Biochemist: Which surface of the ABM domain-containing protein from Corallococcus does this 85-residue minibinder cover?

The target is: MEQAARERITLVEVLERTAPFPVFTATVQAAVQRLESEGVSSLLSIQFHARPDDTEVGVVITFADSRQVMEHIRRISSWPEFKALLGVAKPVDVRVYGRLGEEAQAWLRTMNVVSKVFESPVAGFVR

The starting binder is: MSREEKAEFALSAIVALAVAIAELDDEEEAGEFREIARRQVRLYRKVKGGDLDREEVRRRIKEDFPDLSDEEVDEVVDLLFEVAS

A model of the two together, with the target as the first chain:
């Protein structure tokens, strides 16, 4: 029960950048700097990839389990860094890997951009 | 990351945010960017061990935003130092 409930959650996102590239990168870098400096443990990893000549932004976010997804959202919801991110990019597509608890599913539905949920693991490893 | 690299990233962020603030009409949205910029200024001061230099800021704005006129650059410099005060 406990081990099954602690399934890693991965979000693979595509965003559309809506601000000039330097403003976007400054905003993302500030958010990542704050996450790192405050030692936010709800988040295992976060990676942003973008190019100045393309508005598509790739994001991969990993959490230890579904509960950590909600803890993270609640923690950052009041941050100016998070609010500013919403002003420089908008989500276009989100794919979820892992089994979400009821609260996280409800939250994800409010985003209205989820294209696919892959709940059932088959195989994999992390080194 | 070295202290100098951290200071350079913070300076780049402060400059970009000041330009964004100068272009925004919405006071609430601008306020959020101002808070972020103030935090980056505090980080810069801590890591650099000193304050922002007006001529260095001016040069960086021109470098990162070459399409701004000299008048627009001066306005962004004034705004940046108002935010930093």
């Amino acid at each position: 029960m406990e081990q099954a409930a602690r399934e890693r959650i991965t979000l693979v996102e595509v965003l559309e950048r809506t601000a000039p590239f330097p403003v976007f990168t400054a905003t993302v870098q500030a958010a990542v700097q704050r996450l790192e400096s405050e030692g936010v443990s709800s988040l295992l990893s976060i990676q942003f990839h973008a190019r100045p000549d393309d508005t598509e932004v790739g994001v991969v976010i990993t959490f230890a389990d579904s509960r950590q997804v909600m803890e993270h959202i609640r923690r950052i919801s009041s941050w100016p860094e998070f609010k500013a991110l919403l002003g420089v990019a908008k989500p276009v597509d989100v794919r979820v890997y892992g089994r979400l608890g009821e609260e996280a599913q409800a939250w994800l539905r409010t985003m209205n951009v989820v294209s696919k949920v892959f709940e059932s693991p088959v195989a994999g490893f992390v080194r | 990351m070295s202290r100098e690299e951290k200071a350079e990233f913070a300076l780049s962020a402060i400059v970009a945010l000041a330009v964004a603030i100068a272009e925004l009409d919405d006071e609430e949205e601008a306020g959020e960017f101002r808070e972020i910029a103030r935090r980056q200024v505090r980080l810069y001061r801590k890591v650099k061990g000193g304050d922002l230099d007006r001529e260095e800021v001016r040069r960086r704005i021109k470098e990162d935003f070459p399409d701004l006129s000299d008048e627009e650059v001066d306005e962004v410099v004034d705004l940046l130092f108002e935010v930093a005060s």

Structural biologist: Two helical stretches of the target, Pro22 to Arg34 and Pro80 to Val88. Binder helix 1 lies against the first, and helix 2 reaches both. All structures and outcomes here are computed, and none rests on a measurement.

Biochemist: Each variant is built on and compared with the best design so far, the incumbent. What happens with p.Ala13Met and p.Phe65Tyr?

Structural biologist: Predicted affinity is far lower. Originally, binder Ala13 in helix 1 touches target Ala26, and the binder's loop residue Phe65 rests on target Pro22. The variant cannot be placed reliably, so contacts don't explain the loss.

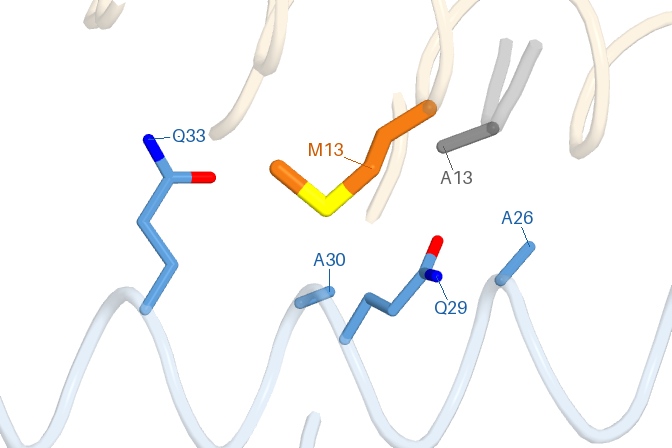
Binder p.Ala13Met, old side chain gray and new orange, with target Ala26, Gln29, Ala30 and Gln33 in blue. These views use one predicted model apiece and draw its polar contacts as dashes; a bond that most other predictions lack is treated as absent in the text.

Biochemist: And p.Arg39Tyr, in helix 2?

Structural biologist: It comes out behind in the prediction. Binder Arg39 forms a salt bridge with target Glu81, despite the target's positive Arg34 nearby. Tyrosine cannot supply that charge pair, a plausible cost, though the variant's placement is uncertain.

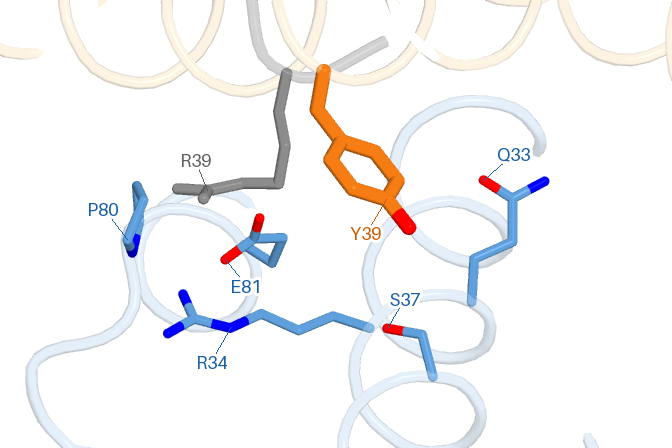
Binder p.Arg39Tyr with target Gln33, Arg34, Ser37, Pro80 and Glu81.

Biochemist: What about p.Ala13Ile?

Structural biologist: Predicted affinity is far higher, making this the incumbent. Alanine reaches only target Ala26, while isoleucine adds Gln29 and Ala30, probably filling spare room with nonpolar surface. Binder Phe33 and Arg39 gain packing on target Val23 and Arg34 respectively, although binder Ala16 loosens from target Pro22.

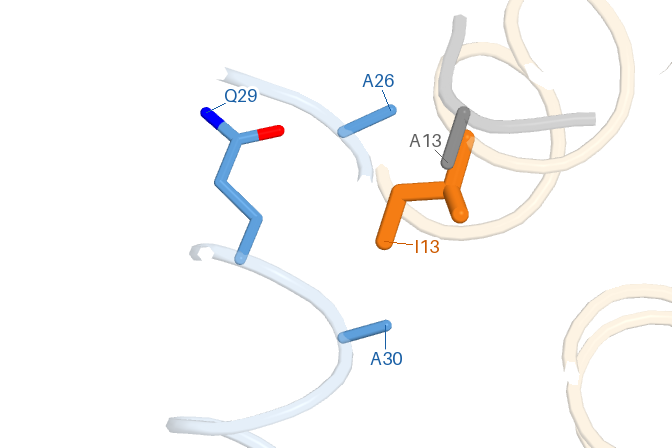
Binder p.Ala13Ile with target Ala26, Gln29 and Ala30.

Biochemist: How do p.Phe9Trp and p.Arg39Gln fare together?

Structural biologist: They are far inferior by the score. In helix 1, tryptophan meets target Gln29 just as phenylalanine does. Glutamine gives up the packing on target Arg34 and only grazes Glu81. Binder Leu17 and Phe33 also lose contacts, so the missing salt bridge may be only part of the cause.

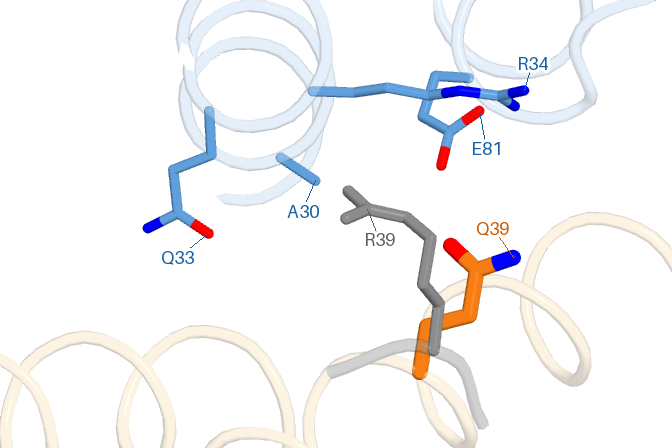
Binder p.Arg39Gln with target Ala30, Gln33, Arg34 and Glu81.

Biochemist: And p.Ser12Tyr with p.Phe33Tyr?

Structural biologist: Predicted binding is greatly reduced. Binder Ser12 only brushes target Gln29, whereas Tyr12 lies against target Ala26 and Gln29 and hydrogen-bonds to Thr25 and the Pro22 backbone. Binder Tyr33, however, keeps target Ala84 but loses Val23. Its hydroxyl may suit that nonpolar patch poorly, though neither mutation is isolated.

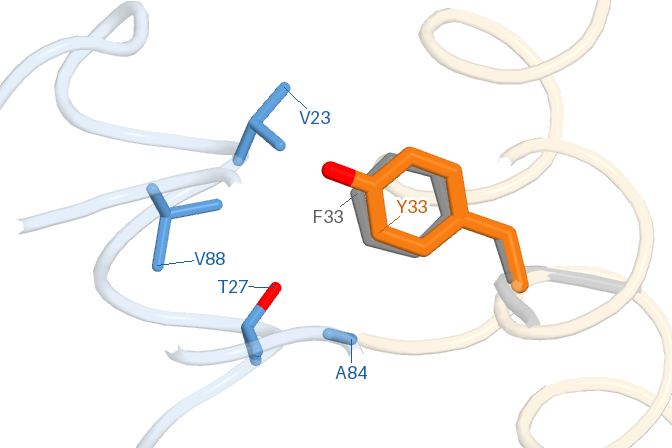
Binder p.Phe33Tyr with target Val23, Thr27, Ala84 and Val88.

Biochemist: What does p.Phe33Ile do alone?

Structural biologist: It is computed to be strongly unfavorable. Phenylalanine spans target Val23 and Ala84, one from each helical stretch, while isoleucine holds no lasting contact. Hydrophobicity is apparently insufficient without the ring's reach.

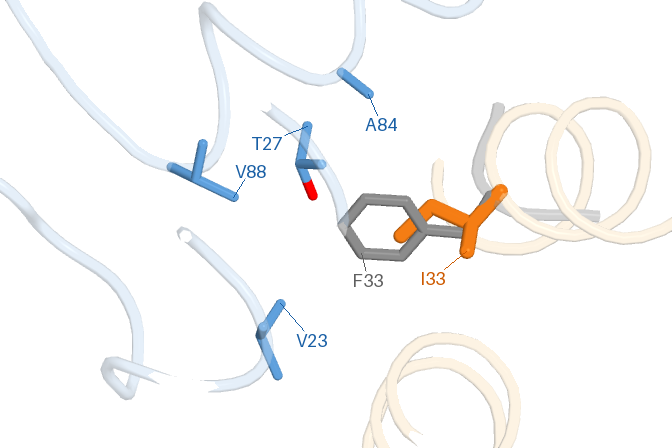
Binder p.Phe33Ile with target Val23, Thr27, Ala84 and Val88.

Biochemist: How about p.Ala20Met with p.Glu29His?

Structural biologist: That pair falls far behind in the prediction. Methionine retains alanine's contact with target Val23, and histidine settles against target Gly87, which glutamate only skims. Yet binder Leu17 loses target Ala26, and binder Phe33 loses target Val23. Crowding by methionine is one possible reading.

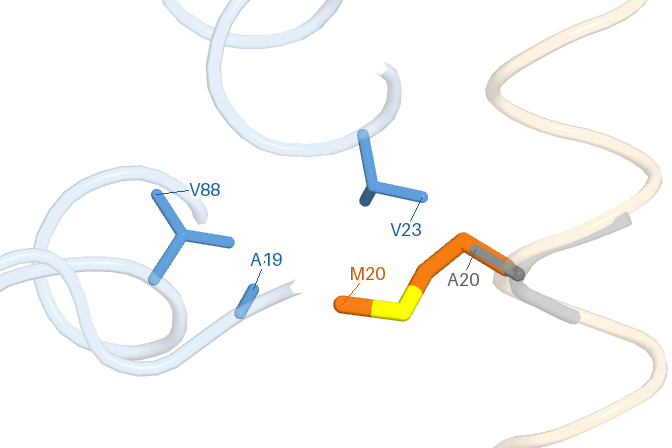
Binder p.Ala20Met with target Ala19, Val23 and Val88.

Biochemist: And p.Ala16Thr with p.Glu32Asp?

Structural biologist: Predicted binding is improved, and both mutations join the incumbent. In helix 1, threonine sits against target Pro22, Val23 and Ala26, which alanine scarcely reaches. In helix 2, aspartate keeps glutamate's contacts with target Pro80 and Lys83. Threonine's fuller packing could explain the gain, but the two change together.

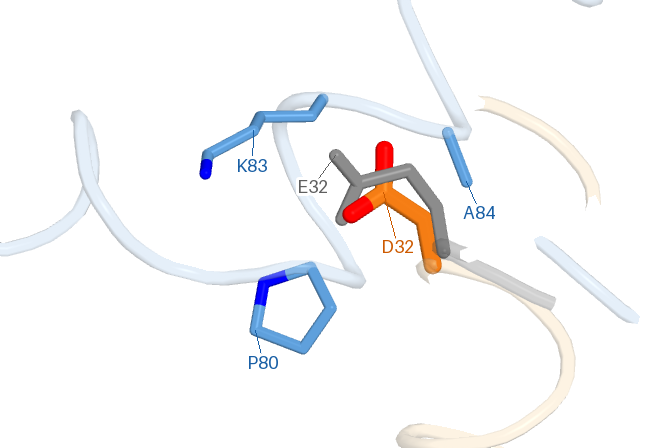
Binder p.Glu32Asp with target Pro80, Lys83 and Ala84.

Biochemist: What comes of p.Asp32Phe?

Structural biologist: Predicted binding is essentially unchanged, so aspartate stays. The ring adds target Ala84 to Pro80 and Lys83. Perhaps that packing merely offsets removing a negative charge near the lysine.

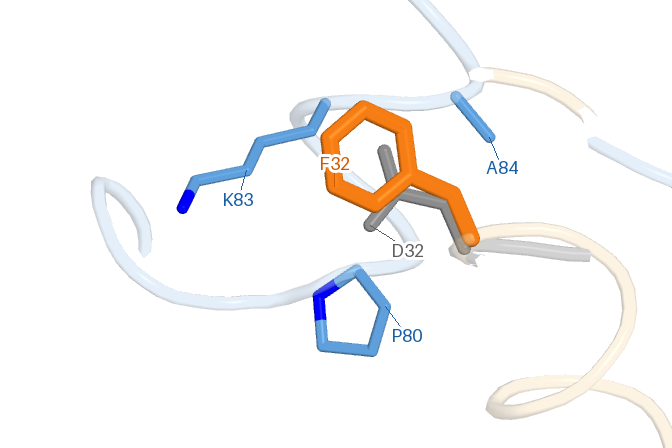
Binder p.Asp32Phe with target Pro80, Lys83 and Ala84.

Biochemist: And p.Leu17Asp with p.Asp32Glu?

Structural biologist: Predicted affinity is lower. Binder Leu17 lightly touches target Ala26 and Thr27, and aspartate brushes only Ala26. Binder position 32 keeps target Pro80 and Lys83. A charge beside nonpolar surface may be costly, but these small contact changes settle little.

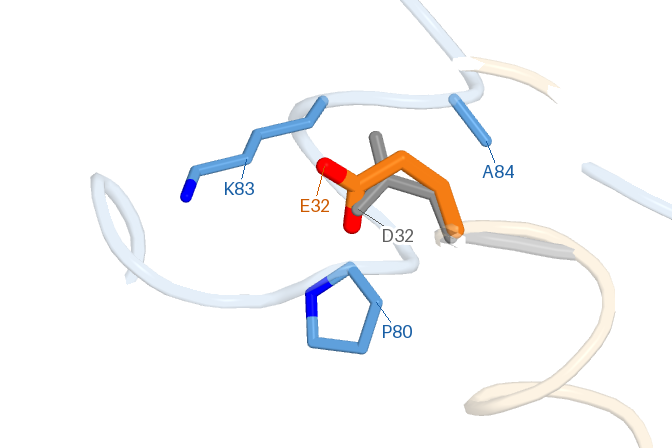
Binder p.Asp32Glu with target Pro80, Lys83 and Ala84.

Biochemist: Where do p.Glu29Leu and p.Gln40His land?

Structural biologist: The variant is superior by the score and becomes the incumbent. Glutamate hardly meets target Gly87, whereas leucine covers it and Ala84. Histidine preserves glutamine's hydrogen bond to target Gln33 and adds packing on Ala30, so either helix 2 mutation could contribute. Elsewhere, binder Phe9 gains target Gln33 and binder Phe33 gains target Val88, while binder Ile13 and Leu43 lose target Gln29 and Gln33 respectively.

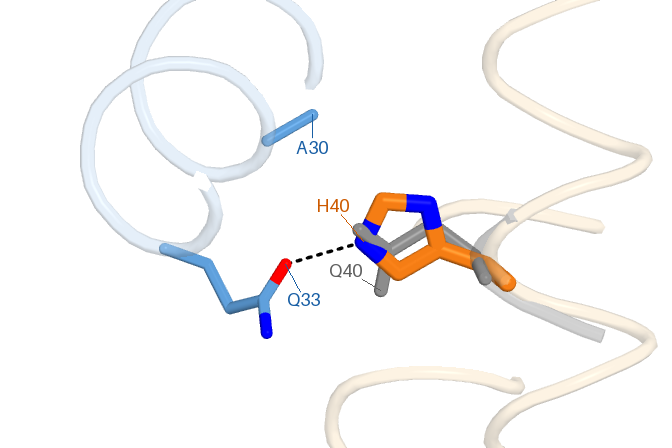
Binder p.Gln40His with target Ala30 and Gln33.

Biochemist: What about p.His40Tyr?

Structural biologist: The prediction puts it about level, and histidine remains. Tyrosine keeps both of histidine's interactions, adding packing on target Gln33 and a hydrogen bond to the target's Ala30 backbone. The contacts don't reveal why this brings no advantage.

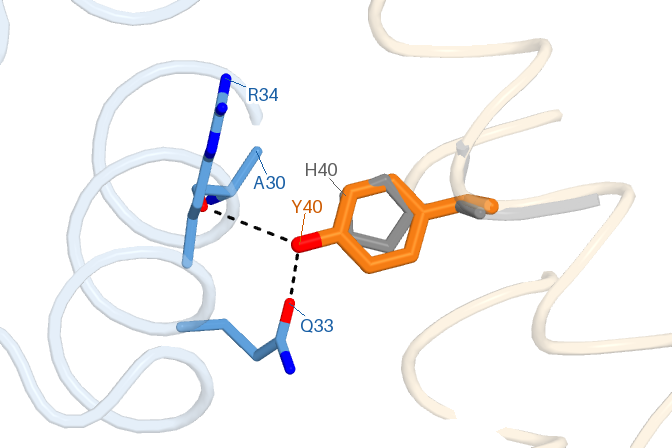
Binder p.His40Tyr with target Ala30, Gln33 and Arg34.

Biochemist: And p.Leu29Lys with p.Ile36Val?

Structural biologist: Together they are computed to be unfavorable. Lysine still touches target Gly87 and hydrogen-bonds to its backbone, but loses Ala84. Valine, though smaller, retains target Pro80 and Glu81. Binder Asp32 loses target Pro80 and a salt bridge with Lys83, suggesting a looser fit along helix 2.

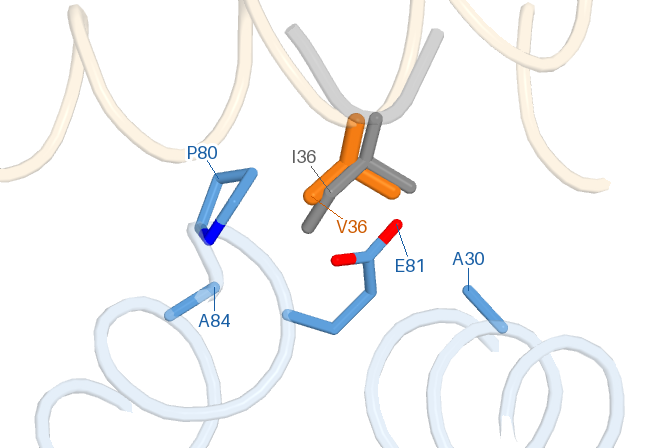
Binder p.Ile36Val with target Ala30, Pro80, Glu81 and Ala84.

Biochemist: What happens when p.Phe33Ile and p.Arg39Gln are combined?

Structural biologist: Predicted affinity is much lower. Isoleucine abandons target Val23, Ala84 and Val88, merely grazing Thr27. Glutamine only skims target Pro80 and Glu81, losing arginine's salt bridge, its packing on target Arg34, and its hydrogen bonds to target Gln33 and the Ala30 backbone. Other contacts shift in both directions, evidently without compensating.

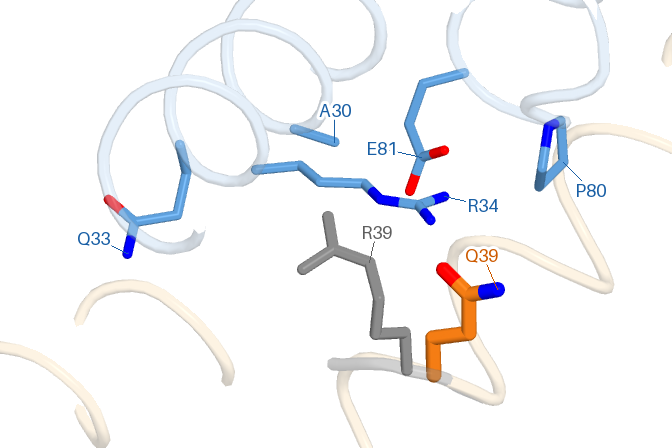
Binder p.Arg39Gln with target Ala30, Gln33, Arg34, Pro80 and Glu81.

Biochemist: How does p.Phe9Asp with p.Ile13Met compare?

Structural biologist: By the score, it is inferior. Binder Phe9 rests on target Gln29 and Gln33, while aspartate finds no stable partner. Methionine extends from target Ala26 to Gln29 and Ala30, but binder Thr16 loses target Val23. Losing the ring may outweigh whatever methionine adds.

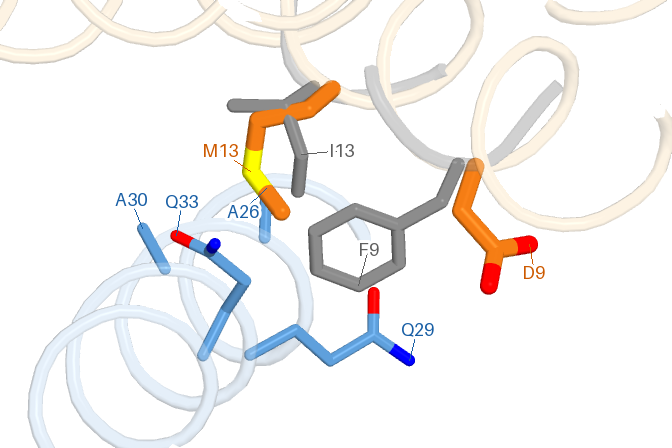
Binder p.Ile13Met and p.Phe9Asp with target Ala26, Gln29, Ala30 and Gln33.

Biochemist: And p.Glu35Met with p.Arg39Met?

Structural biologist: Predicted binding is reduced. Binder position 35 touches target Pro80 either way, but binder Met39 makes only glancing contact with target Pro80 and Glu81. Methionine cannot replace arginine's charge or hydrogen bonds, which seems the likelier cause.

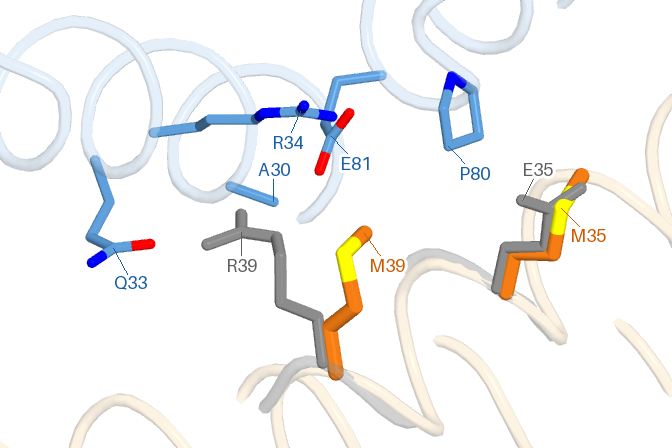
Binder p.Arg39Met and p.Glu35Met with target Ala30, Gln33, Arg34, Pro80 and Glu81.

Biochemist: Which design is best overall?

Structural biologist: The incumbent carrying p.Ala13Ile, p.Ala16Thr, p.Glu29Leu, p.Glu32Asp and p.Gln40His. It comes out far ahead of the start in the prediction, with a confidently modelled interface.

Its sequence is: MSREEKAEFALSIIVTLAVAIAELDDEELAGDFREIARRHVRLYRKVKGGDLDREEVRRRIKEDFPDLSDEEVDEVVDLLFEVAS

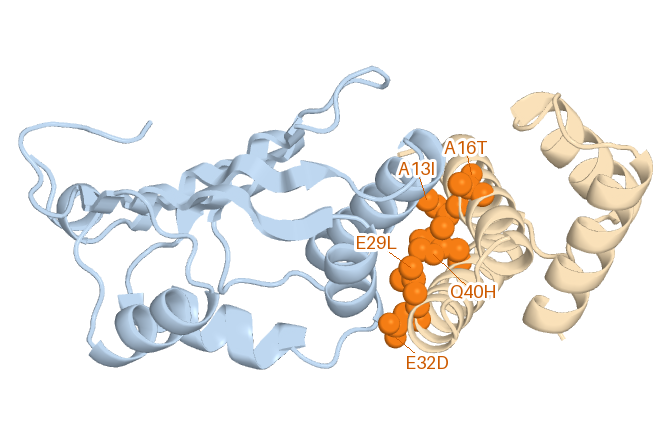
The whole final complex, target pale blue and binder pale orange, with side chains that differ from the start as orange spheres.

Biochemist: So what does this target want from a binder?

Structural biologist: On binder helix 1, the predictions favor branched, nonpolar Ile13 against target Ala26, the one gain traced to a single mutation. Aromatic Phe9, compact Thr16 and small Ala20 flank it on the binder, supported only by paired mutations.

On binder helix 2, they favor a nonpolar ring at 33 across target Val23, Ala84 and Val88, and a long, positive arginine at 39 reaching target Glu81. The preferred binder also has nonpolar Leu29 and Ile36. Its position 40 accepts histidine or tyrosine, both able to pack and hydrogen-bond, and 32 accepts aspartate or phenylalanine.

The predictions argue against replacing binder Phe33 or Arg39 and, less certainly, against aspartate at 9 or 17, bulk at 20 and lysine at 29. They favor preserving the central interactions over adding contacts at their expense.